# Fitting a nanobody to charged loops and helices

Charged side chains make a protein surface awkward to grip: water already suits them, and a binder must compensate for the water it displaces. The site here, on a putative transcriptional regulator, combined acidic loops with helices bearing lysines and nonpolar residues. The binder was a nanobody, with binding loops CDR1, CDR2 and CDR3. Every structure and binding outcome below came from computation rather than experiment.

Target sequence: MENREENLVKKTCRELGITQKELAKKIGVPNGTVNRWASTDDIPKMTVLALKLLMENRELKTGIEYITKGFSIFSKHQQKATV

Starting nanobody: QVQLQESGGGLVQAGGSLRLSCAASERTFDITAMGWFRQGPGKEREFAAAIYWRSGSTYYADSVKGRFTISRDNDKNTVYLQMNSLKPDDTAVYYCAAAEGVTEGEIGELVGYDYWGQGTQVTVSS

Predicted structure:
């Protein structure tokens, strides 16, 4: 039970914070197709690649946000008072 | 990166049995299916058996149905091929393969698979 891995479609939806319906719209396929993928491992290679890339893209965007925020904080601390 | 390592090959007399194992080197959450292909002397590599990792659905070539059984152990990232009632025609190098996405129509085709093991020799003497 604990060793059962989450289906890749369900994992992607959870990590992106979206529903299966929203995923279907995002990747341009019918809702029924995504629902079937979420209940089986019969998932096309192109779809697995797309899900993998979507999750990687989100991770990179999150990383960029942290770098940008860190730079903003650093810049505020670099400011000096002027007369 | 996934690496596949087969084991369990060897020499066996006709009518005998062997069990092949294939261990994946790392967690395989992107892999949806694993399978076994074989290449006999002077022949092309051909499908033997496959299993969808999470559902456990199995597929077999006609030439091995009823004699071979594929199974998995998700905890060990390992797939097994139990080969019974072996015949000399089963003599081949057996390759483990894994797919990051493959449909039922493609599960028996070489192009469906992204990672391959080095192969293990199975020799069936008469």
């Amino acid at each position: 039970m604990e060793n059962r891995e989450e289906n890749l479609v369900k994992k992607t939806c959870r990590e992106l914070g979206i529903t299966q319906k929203e995923l279907a719209k995002k990747i341009g396929v019918p809702n029924g197709t995504v629902n079937r993928w979420a209940s089986t491992d019969d998932i096309p290679k192109m779809t697995v690649l797309a899900l993998k890339l979507l999750m990687e893209n989100r991770e990179l965007k999150t990383g960029i946000e942290y770098i940008t925020k860190g730079f903003s904080i650093f810049s505020k601390h670099q400011q000096k008072a002027t007369v | 990166q996934v690496q596949l390592q087969e084991s369990g090959g060897g020499l066996v007399q006709a009518g005998g049995s062997l069990r092949l194992s294939c261990a994946a080197s790392e967690r395989t959450f992107d892999i949806t299916a694993m399978g076994w292909f074989r290449q006999g002397p002077g022949k092309e590599r051909e499908f033997a058996a496959a299993i969808y990792w999470r559902s456990g659905s199995t597929y077999y070539a006609d030439s091995v149905k009823g004699r071979f059984t594929i199974s998995r152990d998700n905890d060990k990232n390992t797939v097994y091929l139990q080969m019974n009632s072996l015949k000399p025609d089963d003599t081949a190098v057996y390759y483990c393969a894994a797919a990051e996405g493959v449909t039922e129509g493609e599960i028996g085709e070489l192009v469906g698979y992204d990672y391959w093991g080095q192969g293990t020799q199975v020799t069936v003497s008469s």

Numbering runs sequentially along each chain, not by an antibody convention. Each mutant was built on the running best and compared with it, and all substitutions were in the nanobody.

## 1. F29->S/T103->I

Relative to the running best, the starting design, F29->S/T103->I weakened the predicted association. F29 in CDR1 had rested against target K11, and T103 in CDR3 against target P44. The mutant had no reliable pose. Serine offers little surface to a lysine's hydrocarbon stem, but either substitution could have been responsible.

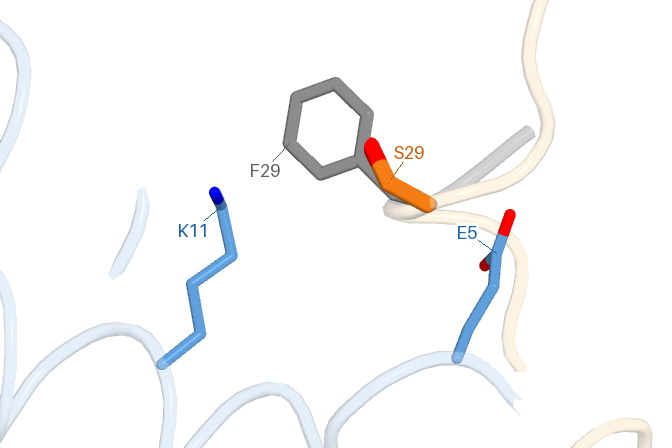
F29->S overlaid on the earlier pose near target E5 and K11, with the old side chain gray, the new one orange and target residues blue. In every panel, a dashed line is a polar contact in that particular model; the text goes by what most predictions agree on, which may be fewer bonds.

## 2. A99->Y/G112->Q

In silico, the A99->Y/G112->Q mutant's affinity declined. In CDR3, A99 had grazed target K45, while the G112 backbone hydrogen-bonded to it. The mutant could not be placed confidently; larger side chains may have crowded that lysine.

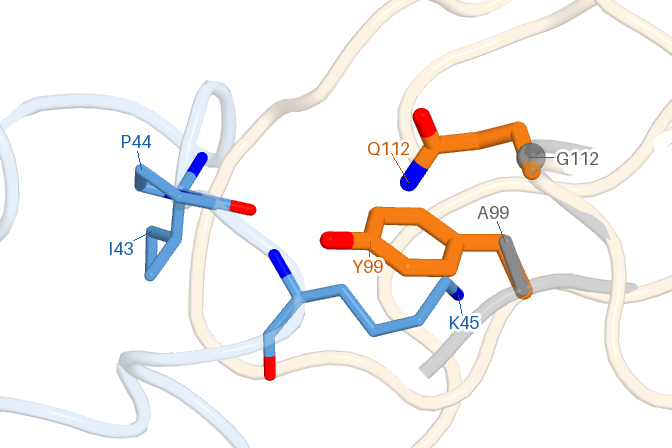
A99->Y/G112->Q overlaid on the earlier pose near target I43, P44 and K45.

## 3. F29->W

The F29->W mutant's affinity was estimated to be higher than that of the running best. Tryptophan kept phenylalanine's contact with target K11 and also reached target L8. Its broader ring plausibly covered more of the helix's nonpolar surface. This mutant became the running best.

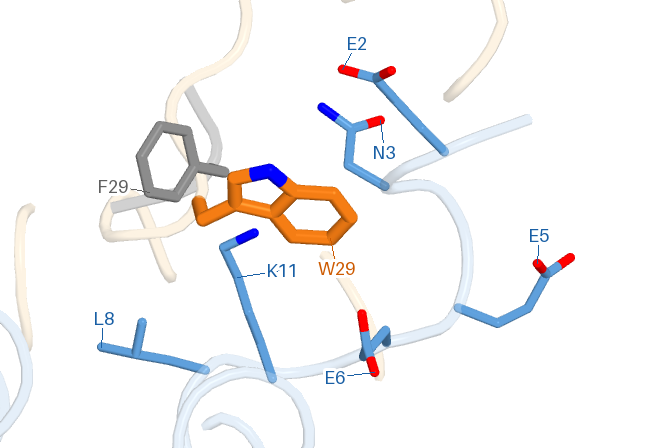
F29->W beside target residues including L8 and K11.

## 4. D30->W/S55->G

D30->W/S55->G probably improved binding, by a large predicted margin. D30 in CDR1 had formed a salt bridge with target K52. Tryptophan gave up the charge pairing but lay against target L8, V48, L51, K52 and M55, a largely nonpolar patch suited to an aromatic ring. Neighboring W29 also reached target E15.

In CDR2, S55 had only brushed target D41 in the running best. G55 made a backbone hydrogen bond to it, while the binder's W53 and R54 lost theirs. Burial of the patch seemed the likelier source of the gain, but neither substitution was tested alone. Both were carried forward.

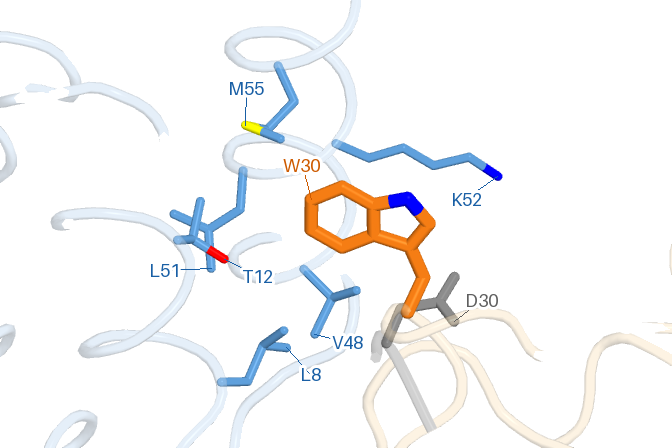
D30->W among target L8, T12, V48, L51, K52 and M55.

## 5. R54->H

R54->H probably left modelled binding about as tight as before. R54 in CDR2 had lain along target E5, N7 and L8 and hydrogen-bonded to the target's E6 backbone, but it put positive charge near target K11. Histidine kept that packing, hydrogen-bonded to K11 and paired backbone to backbone with E5. Why these favorable-looking changes brought no gain was unclear. R54 stayed.

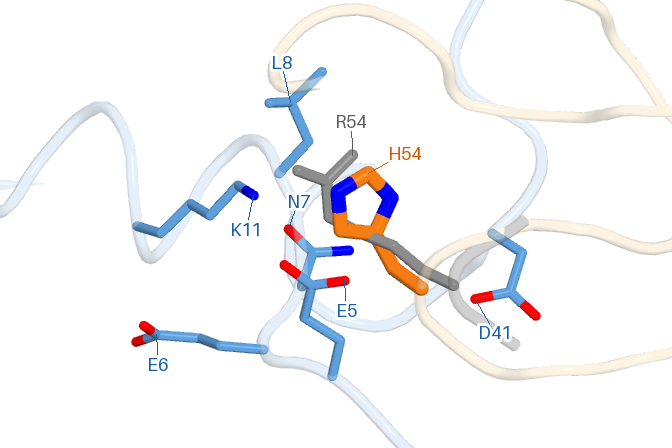
R54->H beside target E5, E6, N7, L8 and K11.

## 6. E100->S/Y115->N

The complex with E100->S/Y115->N was predicted to be much weaker than with the running best. In CDR3, E100 had formed a salt bridge with target K52, which Y115 only skimmed. No dependable pose emerged. Losing the charge partner was a plausible cause, though the tyrosine may also have supported the loop.

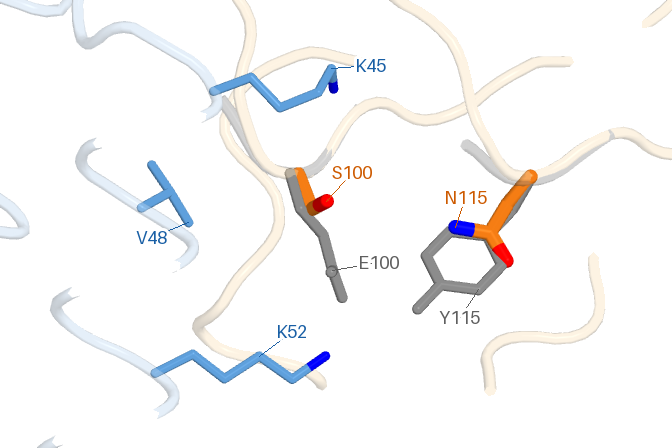
E100->S/Y115->N overlaid on the earlier pose near target K45, V48 and K52.

## 7. G101->S/D114->S

Relative to the running best, G101->S/D114->S sharply weakened the computed association. Both CDR3 residues had held target K45, G101 by a backbone hydrogen bond and D114 by a salt bridge. The mutant's placement was uncertain. Serine lacks both aspartate's charge and glycine's backbone freedom, and either loss could have mattered.

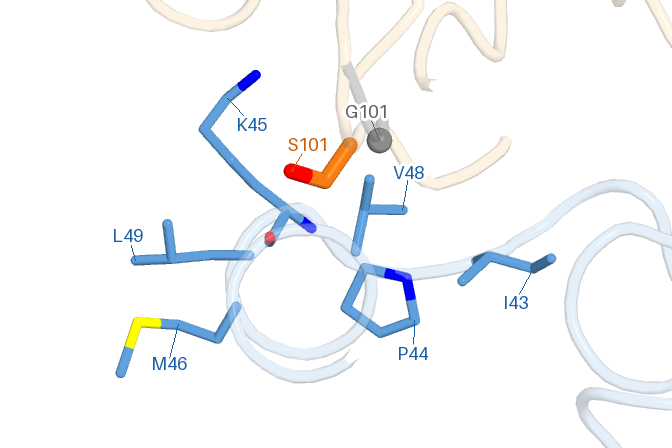
G101->S overlaid on the earlier pose near target I43, P44, K45 and V48.

## 8. G112->Y/D114->V

In silico, affinity fell steeply with G112->Y/D114->V. The G112 backbone hydrogen bond and D114 salt bridge to target K45 gave way to glancing contacts, and the binder's W30 lost its packing against target V48. Added bulk was apparently no replacement for oxygens positioned around the lysine's charged tip.

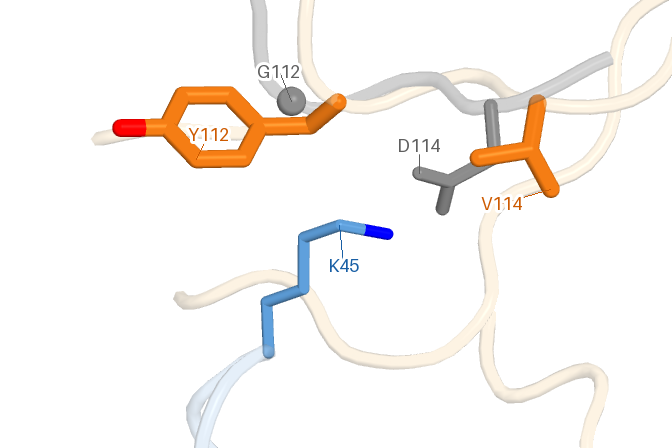
G112->Y/D114->V beside target K45.

## 9. Y52->P/R54->K

The affinity of Y52->P/R54->K was estimated to be far below that of the running best. Y52 in CDR2 had covered target D41 and D42; proline reached only D41. K54 lay against target E5 and D41, without arginine's contacts to N7 and L8, and the binder's G55 lost its hydrogen bond to D41. Proline's constrained backbone may have distorted the loop, though lysine's share was unresolved.

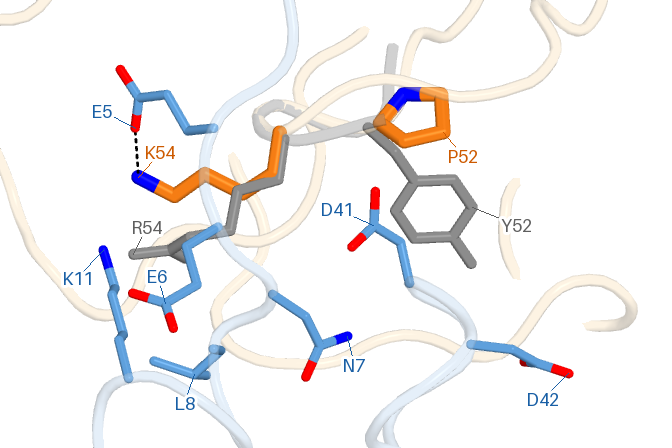
Y52->P/R54->K near target E5, N7, L8, D41 and D42.

## 10. S57->R/T103->Y

S57->R/T103->Y probably impaired binding in the model. S57 in CDR2 had been at the fringe of target D41, and arginine merely grazed target D42, forming no salt bridge despite the opposite charges. Y103 also only brushed D42, abandoning threonine's contact with target P44. The mutant thus seemed to surrender packing for little return.

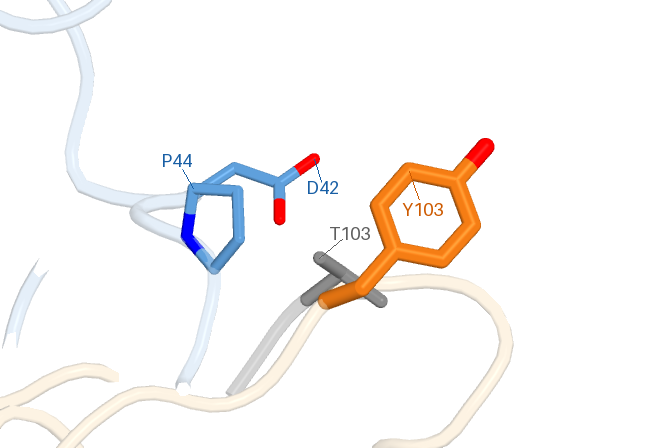
T103->Y near target D42 and P44.

## 11. G112->P

G112->P probably left the binder holding the target much less tightly, according to the prediction. The G112 backbone had hydrogen-bonded to target K45, and the mutant yielded no trustworthy pose. Since glutamine and tyrosine here had also featured in setbacks, this part of CDR3 may have needed glycine's small size or flexibility.

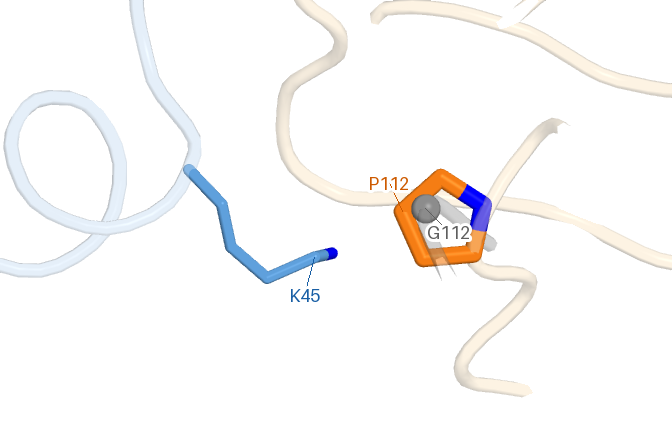
G112->P beside target K45.

## 12. R54->K/T103->G

The complex with R54->K/T103->G was computed to be weaker than with the running best. K54 touched target N7 and hydrogen-bonded to target E5 and D41, but lost arginine's packing on E5 and L8. G103, with no side chain, made only faint contact with target P44 and the residues before it. Thinner packing at either position could have explained the decline.

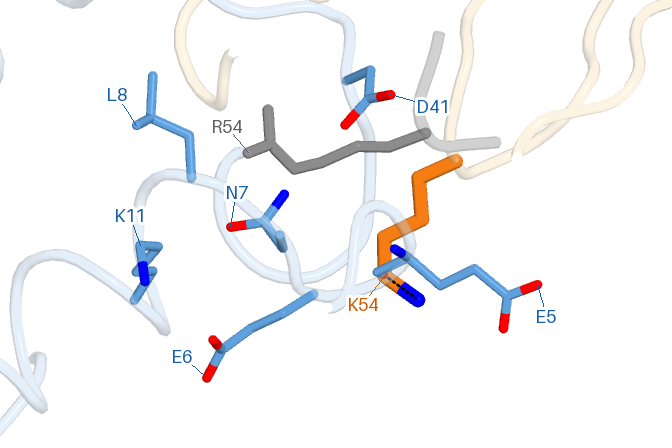
R54->K near target E5, N7, L8 and D41.

## 13. R54->I

Relative to the running best, R54->I greatly weakened the predicted association. Isoleucine lay against target E5, N7 and D41, with a backbone hydrogen bond to D41, but lacked arginine's bond to the target's E6 backbone. The pose shifted, parting the binder's W29 from target E15 and breaking its G55 bond to D41. A branched hydrocarbon seemed ill suited to these polar surroundings.

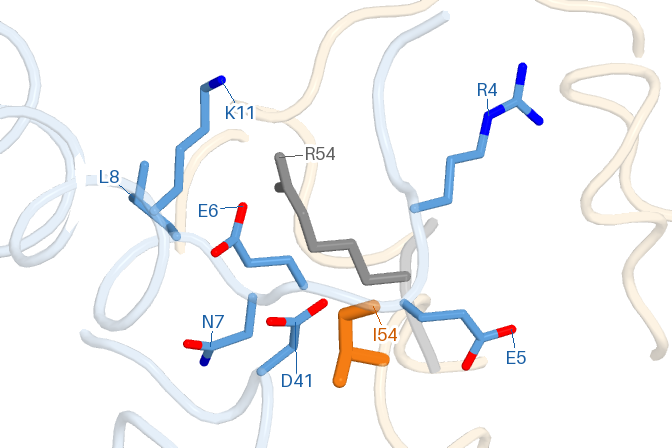
R54->I near target E5, E6, N7 and D41.

## 14. W29->L/T32->F

In silico, W29->L/T32->F lost a great deal of affinity. In CDR1, W29 had spanned target L8, K11, E15 and M55, while T32 sat just within reach of target L8 and V48. No convincing pose was found. Leucine may have covered too little, or phenylalanine may have been too bulky.

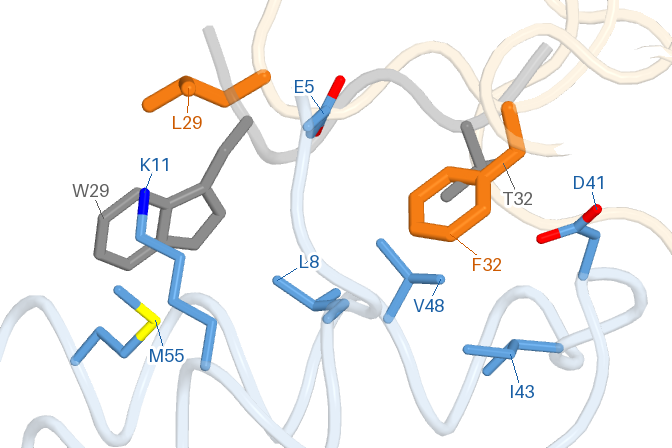
W29->L/T32->F near target L8, K11, V48 and M55.

## 15. D114->Y

The D114->Y mutant's affinity was estimated to be much lower than that of the running best. The substitution removed the carboxylate paired with target K45, and the binding geometry became uncertain. Together with the earlier serine and valine mutants, this suggested that position 114 needed its negative charge.

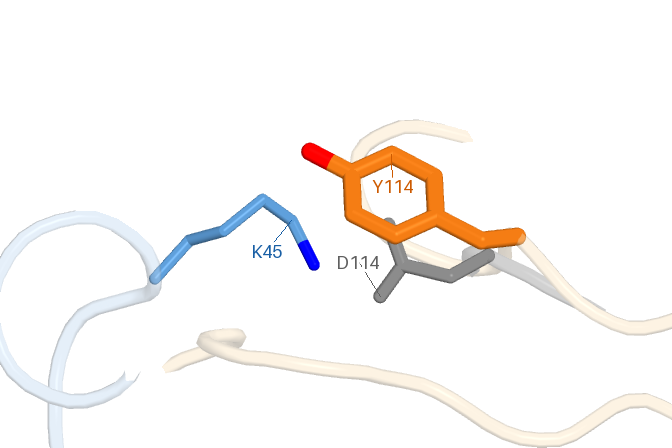
D114->Y overlaid on the earlier pose near target K45.

## 16. G101->L

G101->L probably impaired binding, and severely so in the prediction. G101 had used its backbone to hydrogen-bond to target K45, and the leucine mutant could not be positioned reliably. As the earlier serine mutant had hinted, this close approach may have left no room for a side chain.

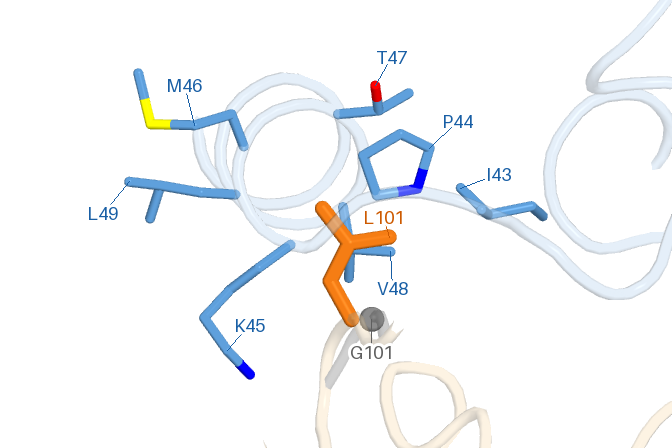
G101->L overlaid on the earlier pose near target P44, K45, V48 and L49.

## 17. R54->H/E104->N

R54->H/E104->N probably left the modelled binder gripping more tightly. E104 in CDR3 had made a backbone hydrogen bond to target D42 while holding a negative charge close to that aspartate. Neutral asparagine kept the bond and settled against D42. H54 again paired backbones with target E5 and packed along target E5 through L8, and the binder's S57 gained a backbone hydrogen bond to target D41.

Because R54->H alone had changed little, relief of repulsion at position 104 was the likelier explanation, although the two may have cooperated. The pair became the running best.

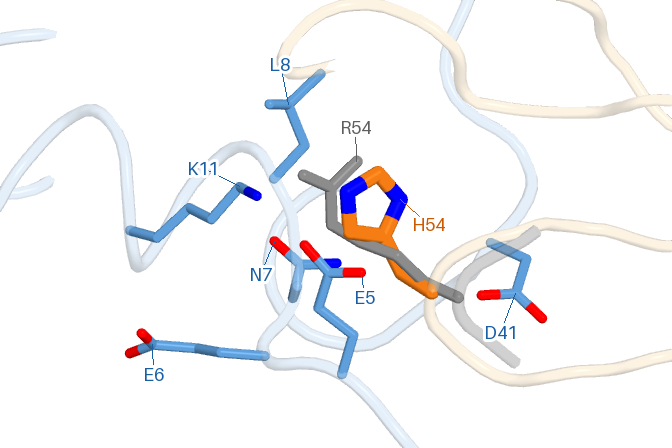
R54->H beside target E5, E6, N7, L8 and D41.

## 18. W30->F/H54->K

The complex with W30->F/H54->K was predicted to be weaker than with the running best. Phenylalanine retained tryptophan's contacts with target L8, V48, K52 and M55, but missed T12 and L51. K54 still hydrogen-bonded to the target's E5 backbone but no longer lay against L8. Both substitutions reduced coverage of the helices, so neither could be singled out.

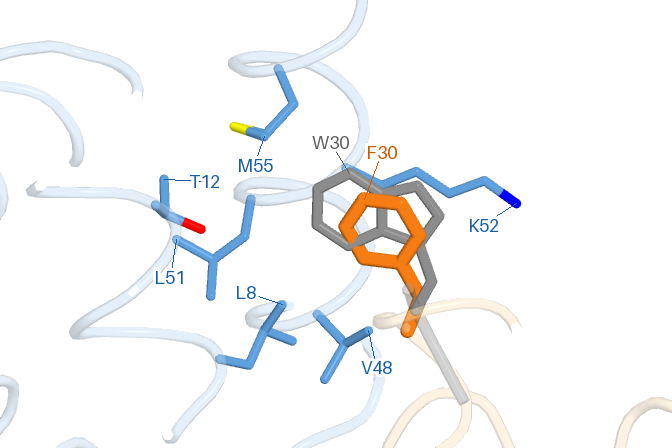
W30->F among target L8, T12, V48, L51, K52 and M55.

## 19. G55->D

Relative to the running best, G55->D weakened the computed association. The G55 backbone had hydrogen-bonded to target R4 and D41. Aspartate lost the R4 bond and, although it packed and hydrogen-bonded with D41, brought like charges together. The binder's W29 and W30 also lost contacts with target T12. Repulsion and added bulk may have outweighed the new interactions.

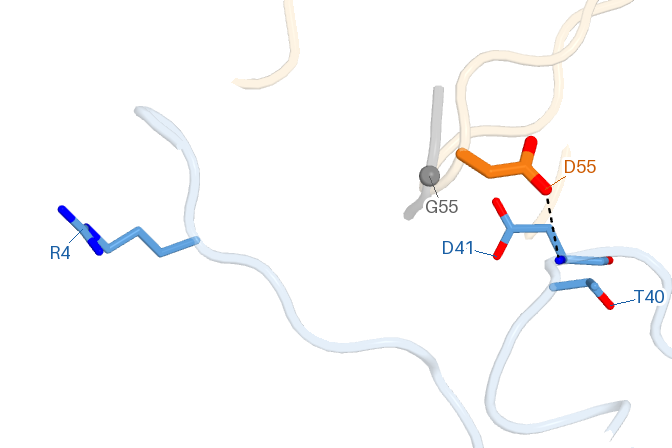
G55->D near target R4, T40 and D41.

## The resulting design

The best design overall was mutant 17, carrying F29->W/D30->W/R54->H/S55->G/E104->N. Its predicted binding was far better than that of the starting nanobody, and its interface was modelled with moderate confidence.

Final nanobody: QVQLQESGGGLVQAGGSLRLSCAASERTWWITAMGWFRQGPGKEREFAAAIYWHGGSTYYADSVKGRFTISRDNDKNTVYLQMNSLKPDDTAVYYCAAAEGVTNGEIGELVGYDYWGQGTQVTVSS

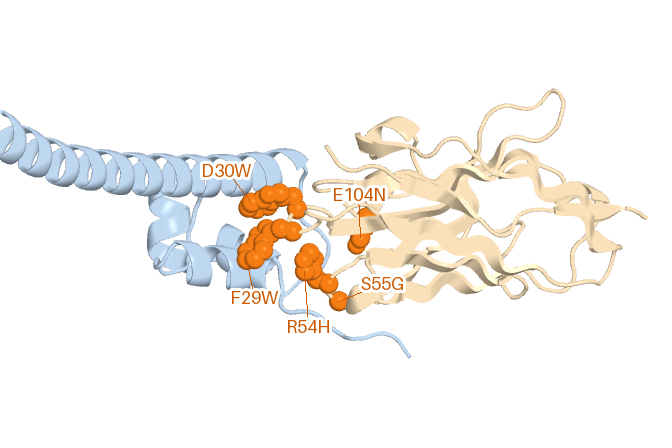
The final complex, with the target pale blue, the binder pale orange and side chains that differ from the start as orange spheres.

## What this target wanted from a binder

On the helices, the predictions favored broad aromatic side chains: the binder's W29 across target L8, K11, E15 and M55, and its W30 over the patch around target V48 and L51. At the lysines, they favored keeping acidic partners, D114 for target K45 and, less certainly, E100 for target K52. The binder's G101 and G112 completed the hold on K45 through their backbones, and every mutant that gave either a side chain fared worse.

Along the acidic loops, the predictions favored hydrogen bonding without extra negative charge: histidine or arginine at binder position 54 near target E5, glycine at 55 beside target D41, and neutral asparagine at 104 beside target D42. The binder's Y52 over those aspartates and T103 against target P44 also seemed worth keeping, though both were changed only in pairs. The choices to avoid were smaller side chains at binder positions 29 and 30, a branched hydrocarbon at 54, bulk or lost charge around target K45, and carboxylates facing target D41 or D42.